Reshaping an antibody against a SnoaL-like enzyme

The starting design is an antibody Fv that sits across a helix and a neighbouring strand of its target, a predicted SnoaL-like aldol condensation-catalyzing enzyme from Nonomuraea maritima.

Target: MTDNKSIVQQALTALVATGDVDALAPLLRDDFVHHRPDSTSASKAEWLAAVRAALVPLAGMHVEIQHLLADGDHVVMHSRRRLPGGTAEIAVVDVWRLDDGLIAEAWEIIEPVSRAAANLTWWEPADH

Starting design: VH: QVQLVESGGNVVQPGRSLRLSCTASGFDFSKLNLHWVRQAPDKGLEWVAIIIGKISFIFYADSVKGRFTISRDNSKDTLYLQMNSLRAEDTAVYYCAKSDYTYDDGFTMDVWGQGTTVTVSS VL: DIQMTQSPSTLSASVGDRVTITCRASQSIGSYLAWYQQKPGKAPKLLIYKASSLESGVPSRFSGSGSGTEFTLTISGLQPDDFATYYCQQSLFWITFGQGTKVEIK

Backbone model:
């Protein structure tokens, strides 16, 4: 009875270690959906293509896992990510829902660290 | 053939900083999962940190989170552990170790360094 | 967090004895378990991976068994070189070591 956070941890570390999307793809349901904060979504094929494309420019990216938690069928990973040379840093929360040991849905919230102070007053009108 | 050699262990006062190094030879360093494991005097092994793969996927034990930083320089085949805000409890022999997917799980450590000793005392 | 508990903490044995060390996980870890040997002043050495697979170069008197939550390391016909401390390690969710079992000369 493999728990959901261990499934996610092993999937992500295998992807990172190999640099190969094929390490991740069998662990996603065929009807997998990736949800974006703007209410758009990506299918399994669309999302895997995006991941494959991103692995090249993200080579050498530093990902520090702050928390990896689970409750029921949902897994939450909180991380800090930096590009080589220290040019950009983001805080990320990924939420995955598993169904029968496969990843069925994902949500990702990304906050650029450079924008974090401005986001503290998100309710105030901006110049648009 | 594969060898790991730690250096940088020293005697320091609490609150100070220290950087450990681990130099590797005999393999493709960039493909390794690299670990720091420590052992306090007369105590068991405690896993400290891991850095995985080309993206440098990093995880720390709770006891060191926020104080220690693991990093690697693939051009020098060197793993680092930057230790800040050192405490007496950090006194230990520090080993570097490597793992890879030869053993399926990517976390079984088949090559270890000899260790370097860190002593934190007033 | 997956806790690993070894028993006994220390055992005394004679050359030629059969020695069994137990490792229990706080939750099922399948076969994601390794065993290490450590002699005083030396780094740990991998003995067993995937609960029961013998690492290359390790004598066949060492064997591992178990899955789920209960695992054993057995040394059949203890040799002088086997007096050491033994650690189990889970790798299902990150990494946790057992507290160690010291095998001493009787």
């Amino acid at each position: 009875m493999t728990d959901n956070k261990s499934i996610v941890q092993q999937a992500l570390t295998a992807l990172v270690a190999t640099g190969d999307v094929d390490a991740l793809a069998p662990l996603l349901r065929d009807d997998f959906v990736h949800h974006r904060p703007d209410s758009t979504s990506a299918s399994k094929a669309e999302w895997l293509a995006a991941v494959r494309a991103a692995l090249v420019p993200l080579a050498g990216m530093h990902v520090e896992i702050q928390h990896l938690l689970a409750d029921g069928d949902h897994v939450v990973m909180h991380s800090r990510r930096r590009l080589p040379g220290g040019t950009a840093e983001i805080a990320v929360v990924d939420v995955w829902r598993l169904d029968d040991g496969l990843i069925a849905e994902a949500w990702e919230i990304i906050e650029p660290v450079s924008r974090a102070a401005a986001n503290l007053t998100w309710w105030e009108p901006a110049d648009h | 053939q594969v060898q790991l050699v730690e250096s940088g262990g020293n005697v320091v006062q609490p609150g100070r900083s220290l950087r450990l190094s681990c130099t590797a030879s005999g393999f493709d360093f960039s493909k390794l999962n690299l670990h720091w494991v420590r052992q306090a005097p007369d105590k068991g092994l405690e896993w400290v940190a891991i850095i995985i793969g080309k993206i440098s996927f990093i995880f720390y034990a709770d006891s060191v989170k926020g104080r220690f930083t693991i990093s690697r320089d693939n051009s020098k085949d060197t793993l680092y552990l930057q230790m800040n805000s050192l405490r007496a409890e950090d006194t230990a022999v520090y080993y570097c170790a490597k793992s890879d997917y030869t053993y399926d799980d990517g976390f079984t450590m088949d090559v270890w360094g000899q260790g370097t000793t860190v002593t934190v005392s007033s | 967090d997956i806790q690993m508990t070894q028993s006994p903490s220390t055992l005394s044995a004679s050359v030629g004895d059969r020695v069994t060390i137990t490792c229990r996980a706080s939750q099922s870890i399948g076969s994601y378990l390794a065993w290490y040997q450590q002699k005083p002043g030396k780094a740990p050495k991998l003995l067993i991976y995937k609960a029961s697979s013998l690492e290359s170069g390790v004598p066949s008197r060492f064997s591992g068994s178990g899955s789920g939550t209960e695992f054993t390391l057995t040394i059949s016909g203890l040799q002088p070189d086997d007096f050491a401390t033994y650690y189990c390690q889970q790798s299902l969710f990150w990494i946790t070591f057992g507290q160690g079992t010291k095998v001493e000369i009787k």

Binder residues are marked HC (heavy chain) or LC (light chain) and numbered sequentially along each chain; unmarked residues are the target's. HC 54 to 58, in CDR-H2, form backbone hydrogen bonds along G60 to I65, while CDR-H3 and the light chain meet the helix from K5 to A17. All structures and outcomes here come from computation, not from an assay. Each design is compared with the baseline, the best one so far.

1. The first design changes F to V at HC position 57, Y to D at LC 32 and F to Y at LC 93. The old residues touch, in order, T13, V16, V63 and I65; Q10; and K5, S6, Q9 and L68. Could this boost binding? No, predicted binding falls. HC V57 trades T13 for L12 and LC Y93 keeps its partners, but LC D32 loses the hydrogen bond to Q10, a possible cause.

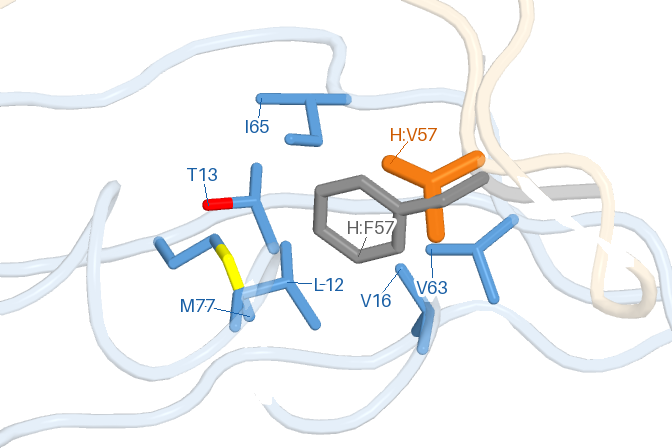
F to V at HC 57 near target V16, V63 and I65, with the old side chain gray, the new one orange and target residues blue. In every panel, a dashed line is a polar contact in that particular model; some don't hold up in repeat predictions, and the text doesn't count them.

2. Next come I to P at HC 52, F to G at HC 59 and F to L at LC 93. HC I52 rests on T13, V16 and A17, HC F59 on I65, and LC F93 on the helix's start and L68. Is this an improvement? No, it is a large predicted step backward, with no reliable pose. Proline and glycine may unsettle CDR-H2 while removing hydrophobic surface.

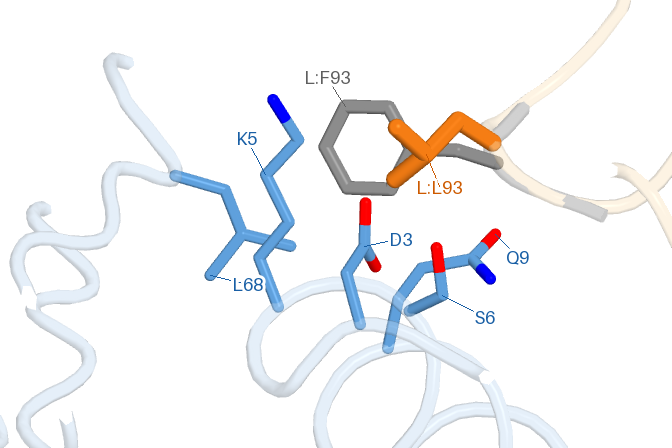
F to L at LC 93, laid onto the earlier pose, near target K5, S6, Q9 and L68.

3. This design makes I to L at HC 52, K to H at HC 54 and Y to M at HC 101. HC I52 lies against the helix, HC K54 pairs backbones with G60, and HC Y101 hydrogen-bonds to T13's backbone and touches A14 and A17. What is the expected affinity change? A large decrease. The binder cannot be placed with confidence, so contacts offer no explanation.

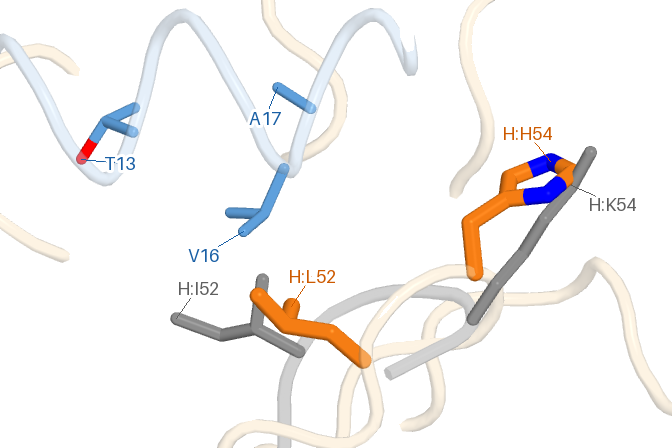
K to H at HC 54 and I to L at HC 52, with target T13, V16 and A17.

4. Would K to L at HC 54, F to V at HC 59 and F to Q at HC 107 hurt the grip? The originals meet G60, I65, and Q9 and T13, respectively. Yes, modelled binding weakens sharply, again without a trustworthy pose. Losing two aromatic rings may leave too little packing.

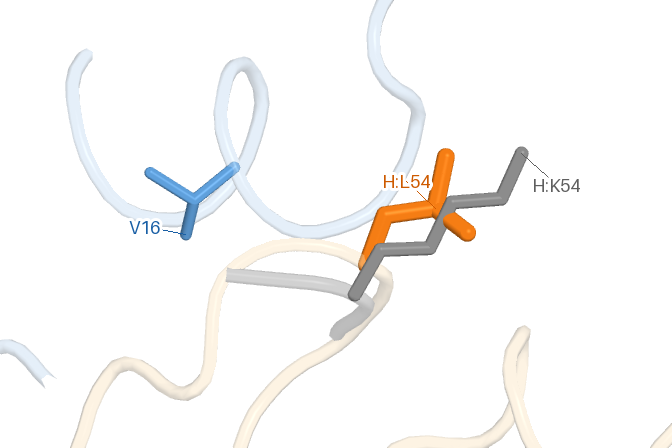
K to L at HC 54, with target V16.

5. Now take Y to I at HC 103, Y to K at LC 32 and W to Y at LC 94. HC Y103 has no stable contact, LC Y32 bonds to Q10, and LC W94 touches Q9, I65 and L68. Does this weaken binding? No, the prediction strengthens greatly, and all three substitutions enter the baseline. HC I103 reaches Q10 and A14, LC K32 keeps the Q10 bond, and LC Y94 retains only a backbone hydrogen bond to Q9. Nearby, HC F57 shifts from T13 to L12, HC F59 gains Q9 and HC Y60 bonds to E64. The new packing and a smaller ring may help the binder settle, though no substitution is isolated.

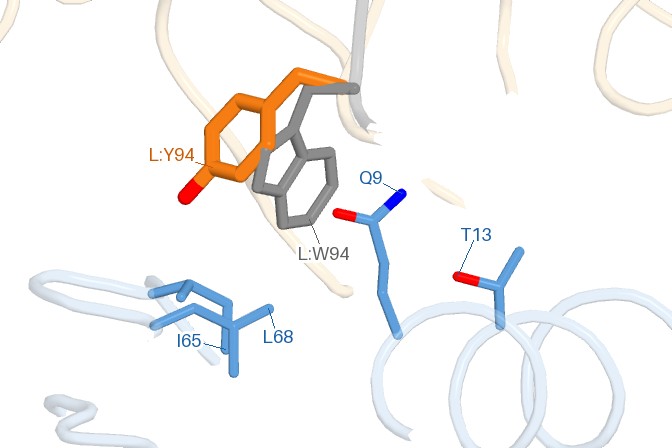
W to Y at LC 94, with target Q9, T13, I65 and L68.

6. Here the substitutions are I to V at HC 55, L to Y at LC 92 and F to L at LC 93, replacing contacts with M61; T2 and S6; and K5, S6, Q9 and L68. Can this out-bind the baseline? No, it is predicted to fall far short. HC V55 adds V16 and LC Y92 meets D3 and S6, but LC L93 keeps only K5. Hydrogen bonds to E64 and Q66 also vanish, suggesting a looser fit overall.

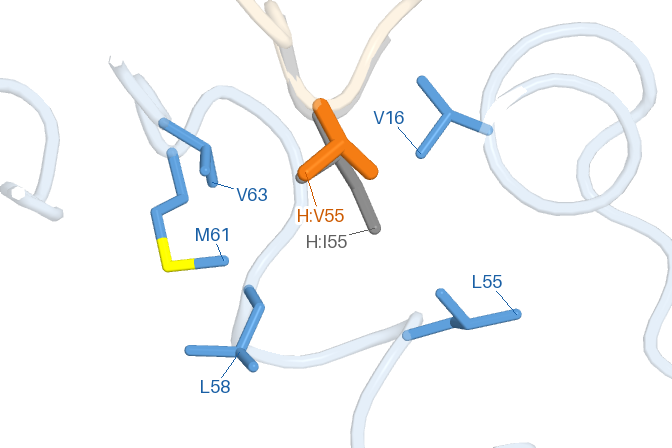
I to V at HC 55, with target V16, L58 and M61.

7. Consider F to Y at HC 57, Q to R at LC 27 and L to I at LC 92. HC F57 nestles among L12, V16, V63 and I65, LC Q27 bonds to D3, and LC L92 touches T2 and S6. Could these boost binding? No, they likely reduce it greatly. LC R27 forms a salt bridge with D3 and LC I92 moves to Q10, but the E64 and Q66 bonds disappear. HC Y57 keeps its neighbours, although its hydroxyl may suit that greasy pocket poorly.

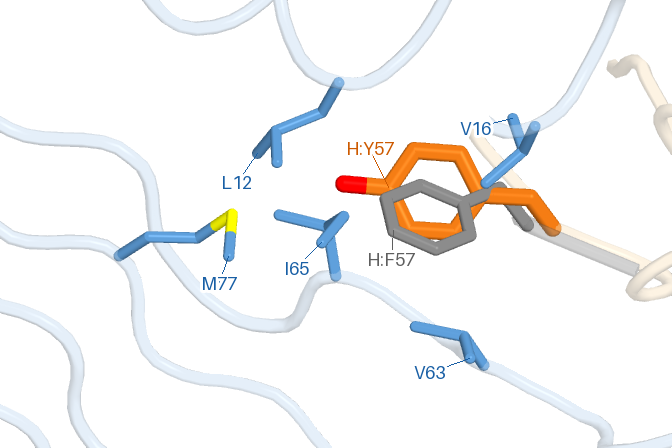
F to Y at HC 57, with target L12, V16, V63, I65 and M77.

8. This design makes N to I at HC 33, S to N at HC 56 and D to R at HC 100. HC N33 grazes A17, HC S56 touches H62 and pairs backbones with V63, and HC D100 has no lasting contact. Is it an improvement? Yes, a predicted one, and all three carry forward. HC N56 adds a hydrogen bond to M61's backbone, while the other two gain no contacts. The longer amide plausibly secures the strand pairing, though indirect effects could contribute.

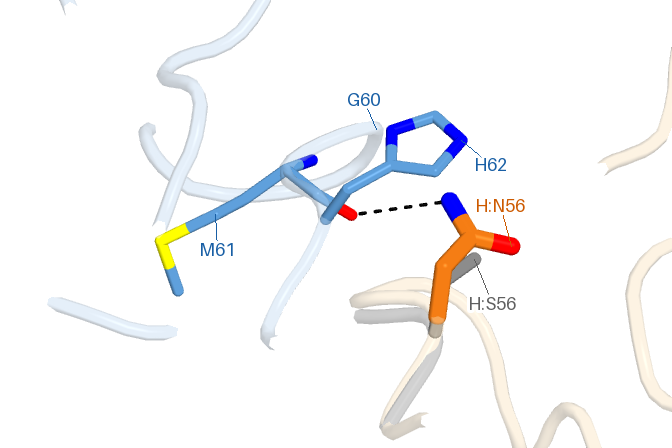
S to N at HC 56, with target G60, M61 and H62.

9. Next are K to P at HC 54, I to L at HC 55 and Y to V at HC 101, whose originals meet G60; V16, L58 and M61; and T13. What affinity change is expected? A steep decrease. HC P54 touches A17 instead of G60, HC L55 keeps only V16, HC V101 merely brushes A17, and HC N56 loses its M61 bond. Proline may distort the loop's approach to the strand.

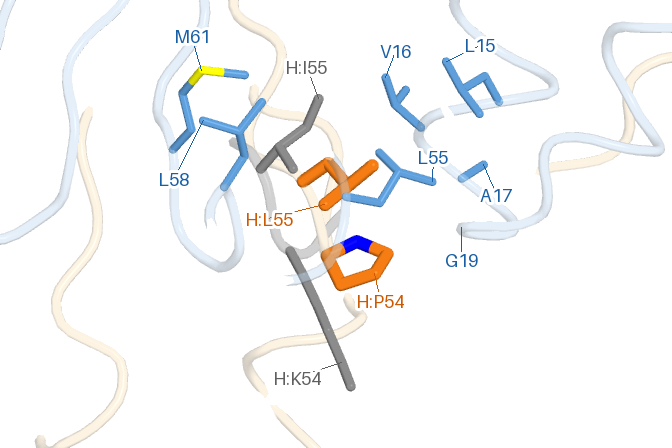
I to L at HC 55 and K to P at HC 54, near target V16, A17, L58 and M61.

10. Would I to N at HC 58, F to L at LC 93 and Y to K at LC 94 hurt the grip? HC I58 pairs with V63 and I65 and lies over H62 and E64, while both LC residues meet Q9. Yes, predicted binding drops heavily and no convincing pose emerges. Asparagine favors strands less than isoleucine does, which may contribute.

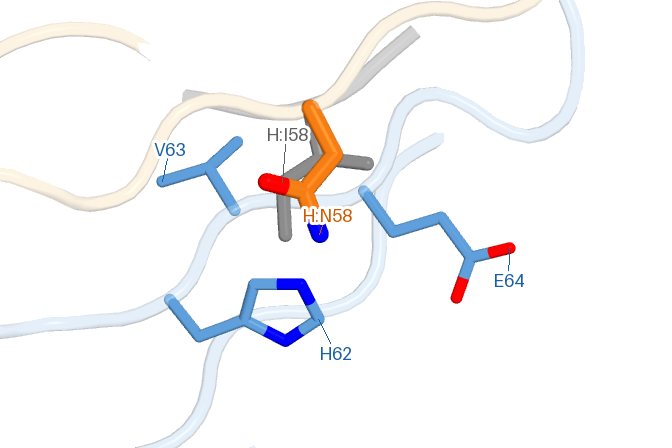
I to N at HC 58, with target H62, V63 and E64.

11. Now come K to Q at HC 54, F to V at HC 59 and I to S at HC 103. The old residues meet G60; Q9 and I65; and Q10 and A14. Does this weaken binding? Yes, greatly, by prediction. HC Q54 preserves the G60 bond, but HC V59 hardly reaches I65 and HC S103 loses steady contact. The smaller side chains probably leave gaps.

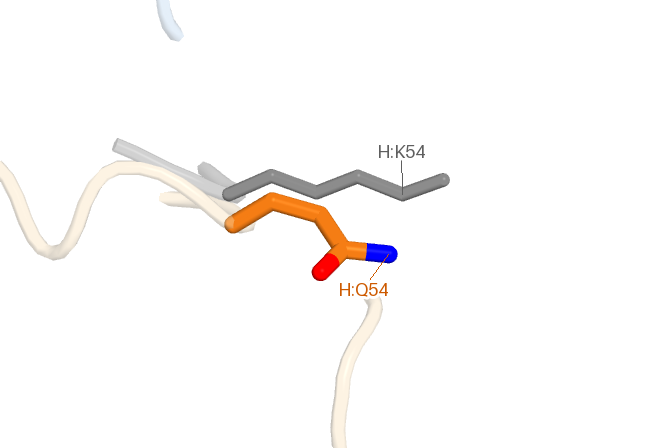
K to Q at HC 54, with no target residue close enough to draw.

12. Take F to L at HC 57, L to Y at LC 92 and F to L at LC 93. HC F57 occupies the hydrophobic pocket, LC L92 touches S6, and LC F93 spans K5 to Q9 and L68. Can this out-bind the baseline? No, the predictions roughly tie, so the baseline stays. HC L57 keeps all four pocket partners. LC Y92 hydrogen-bonds to D3 and S6, perhaps offsetting LC L93's loss of Q9 and L68.

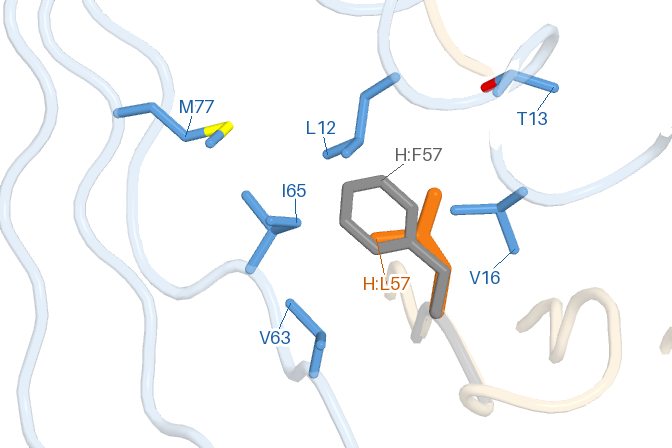
F to L at HC 57, with target L12, V16, V63 and I65.

13. This design combines I to V at HC 55, F to L at HC 57 and L to Y at LC 92, where the originals touch V16, L58 and M61; the pocket; and S6. Could it boost binding? No, binding likely stays level, and nothing is adopted. HC V55 loses L58, HC L57 holds the pocket, and LC Y92 adds T2 and D3. Each substitution from design 6 has now appeared in a tie, so that drop probably depended on the combination or the earlier baseline.

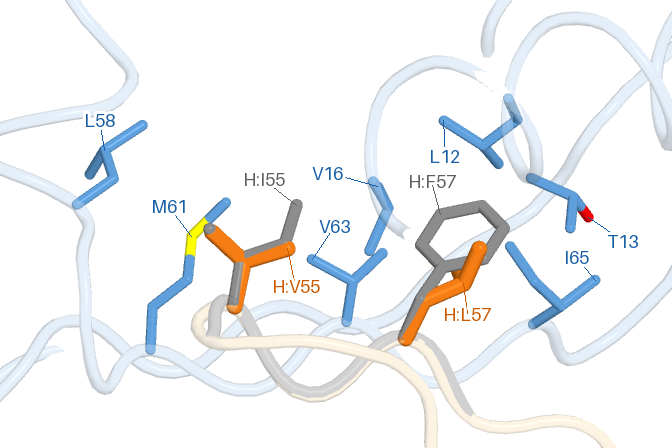
I to V at HC 55 and F to L at HC 57, near target L12, V16, M61 and V63.

14. Here we have G to E at HC 53, I to L at HC 58 and F to H at LC 93. HC G53 skims V16, HC I58 pairs with the strand, and LC F93 touches K5, S6, Q9 and L68. Is this an improvement? No, it is a major predicted setback. HC E53 gains nothing, HC L58 loses its backbone hydrogen bonds, and LC H93 keeps only S6 and Q9. Disrupted strand pairing is a likely contributor.

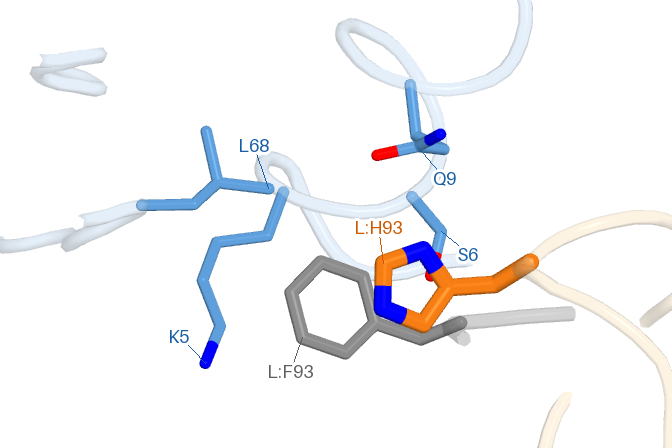
F to H at LC 93, with target K5, S6, Q9 and L68.

15. Consider G to L at HC 53, I to N at HC 55 and Y to L at HC 101. The originals lie near V16; on V16, L58 and M61; and on T13. What is the expected affinity change? A large decrease, in a different pose. HC N55 bonds to S41 and E46, HC L101 touches A45 and E46, and HC L53 finds no steady partner. A polar residue at HC 55 may fit the original hydrophobic patch badly.

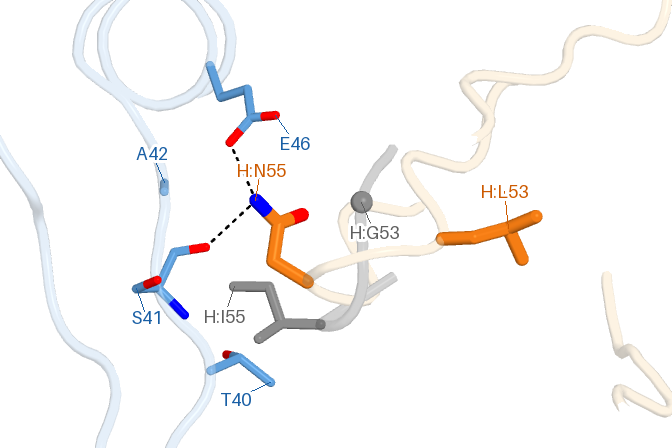
I to N at HC 55 and G to L at HC 53, with the old binder laid onto the new pose near target S41 and E46.

The best overall is design 8, which includes the substitutions from design 5. It has a confident modelled interface and is predicted to bind far better than the start.

Final design: VH: QVQLVESGGNVVQPGRSLRLSCTASGFDFSKLILHWVRQAPDKGLEWVAIIIGKINFIFYADSVKGRFTISRDNSKDTLYLQMNSLRAEDTAVYYCAKSRYTIDDGFTMDVWGQGTTVTVSS VL: DIQMTQSPSTLSASVGDRVTITCRASQSIGSKLAWYQQKPGKAPKLLIYKASSLESGVPSRFSGSGSGTEFTLTISGLQPDDFATYYCQQSLFYITFGQGTKVEIK

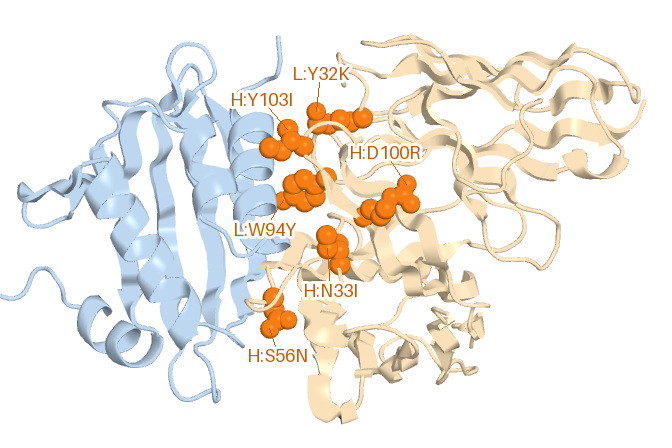
The final complex, with the target pale blue, the binder pale orange and changed side chains as orange spheres.

The predictions favor a CDR-H2 that pairs with the target's G60 to I65 stretch, with asparagine at HC 56 and isoleucine at HC 58. They favor hydrophobic side chains beside it: isoleucine at HC 52 and 55, phenylalanine or leucine at HC 57, and phenylalanine at HC 59. Along the helix, the preferred set is tyrosine at HC 101, isoleucine at HC 103, phenylalanine at HC 107 and LC 93, and tyrosine at LC 94, with room for leucine or tyrosine at LC 92.

Since substitutions always came in groups, the warnings are tentative. The predictions argue against proline in CDR-H2, replacing the glycine at HC 53, shrinking HC 59, and putting polar side chains at HC 55, 57, 58 or 103.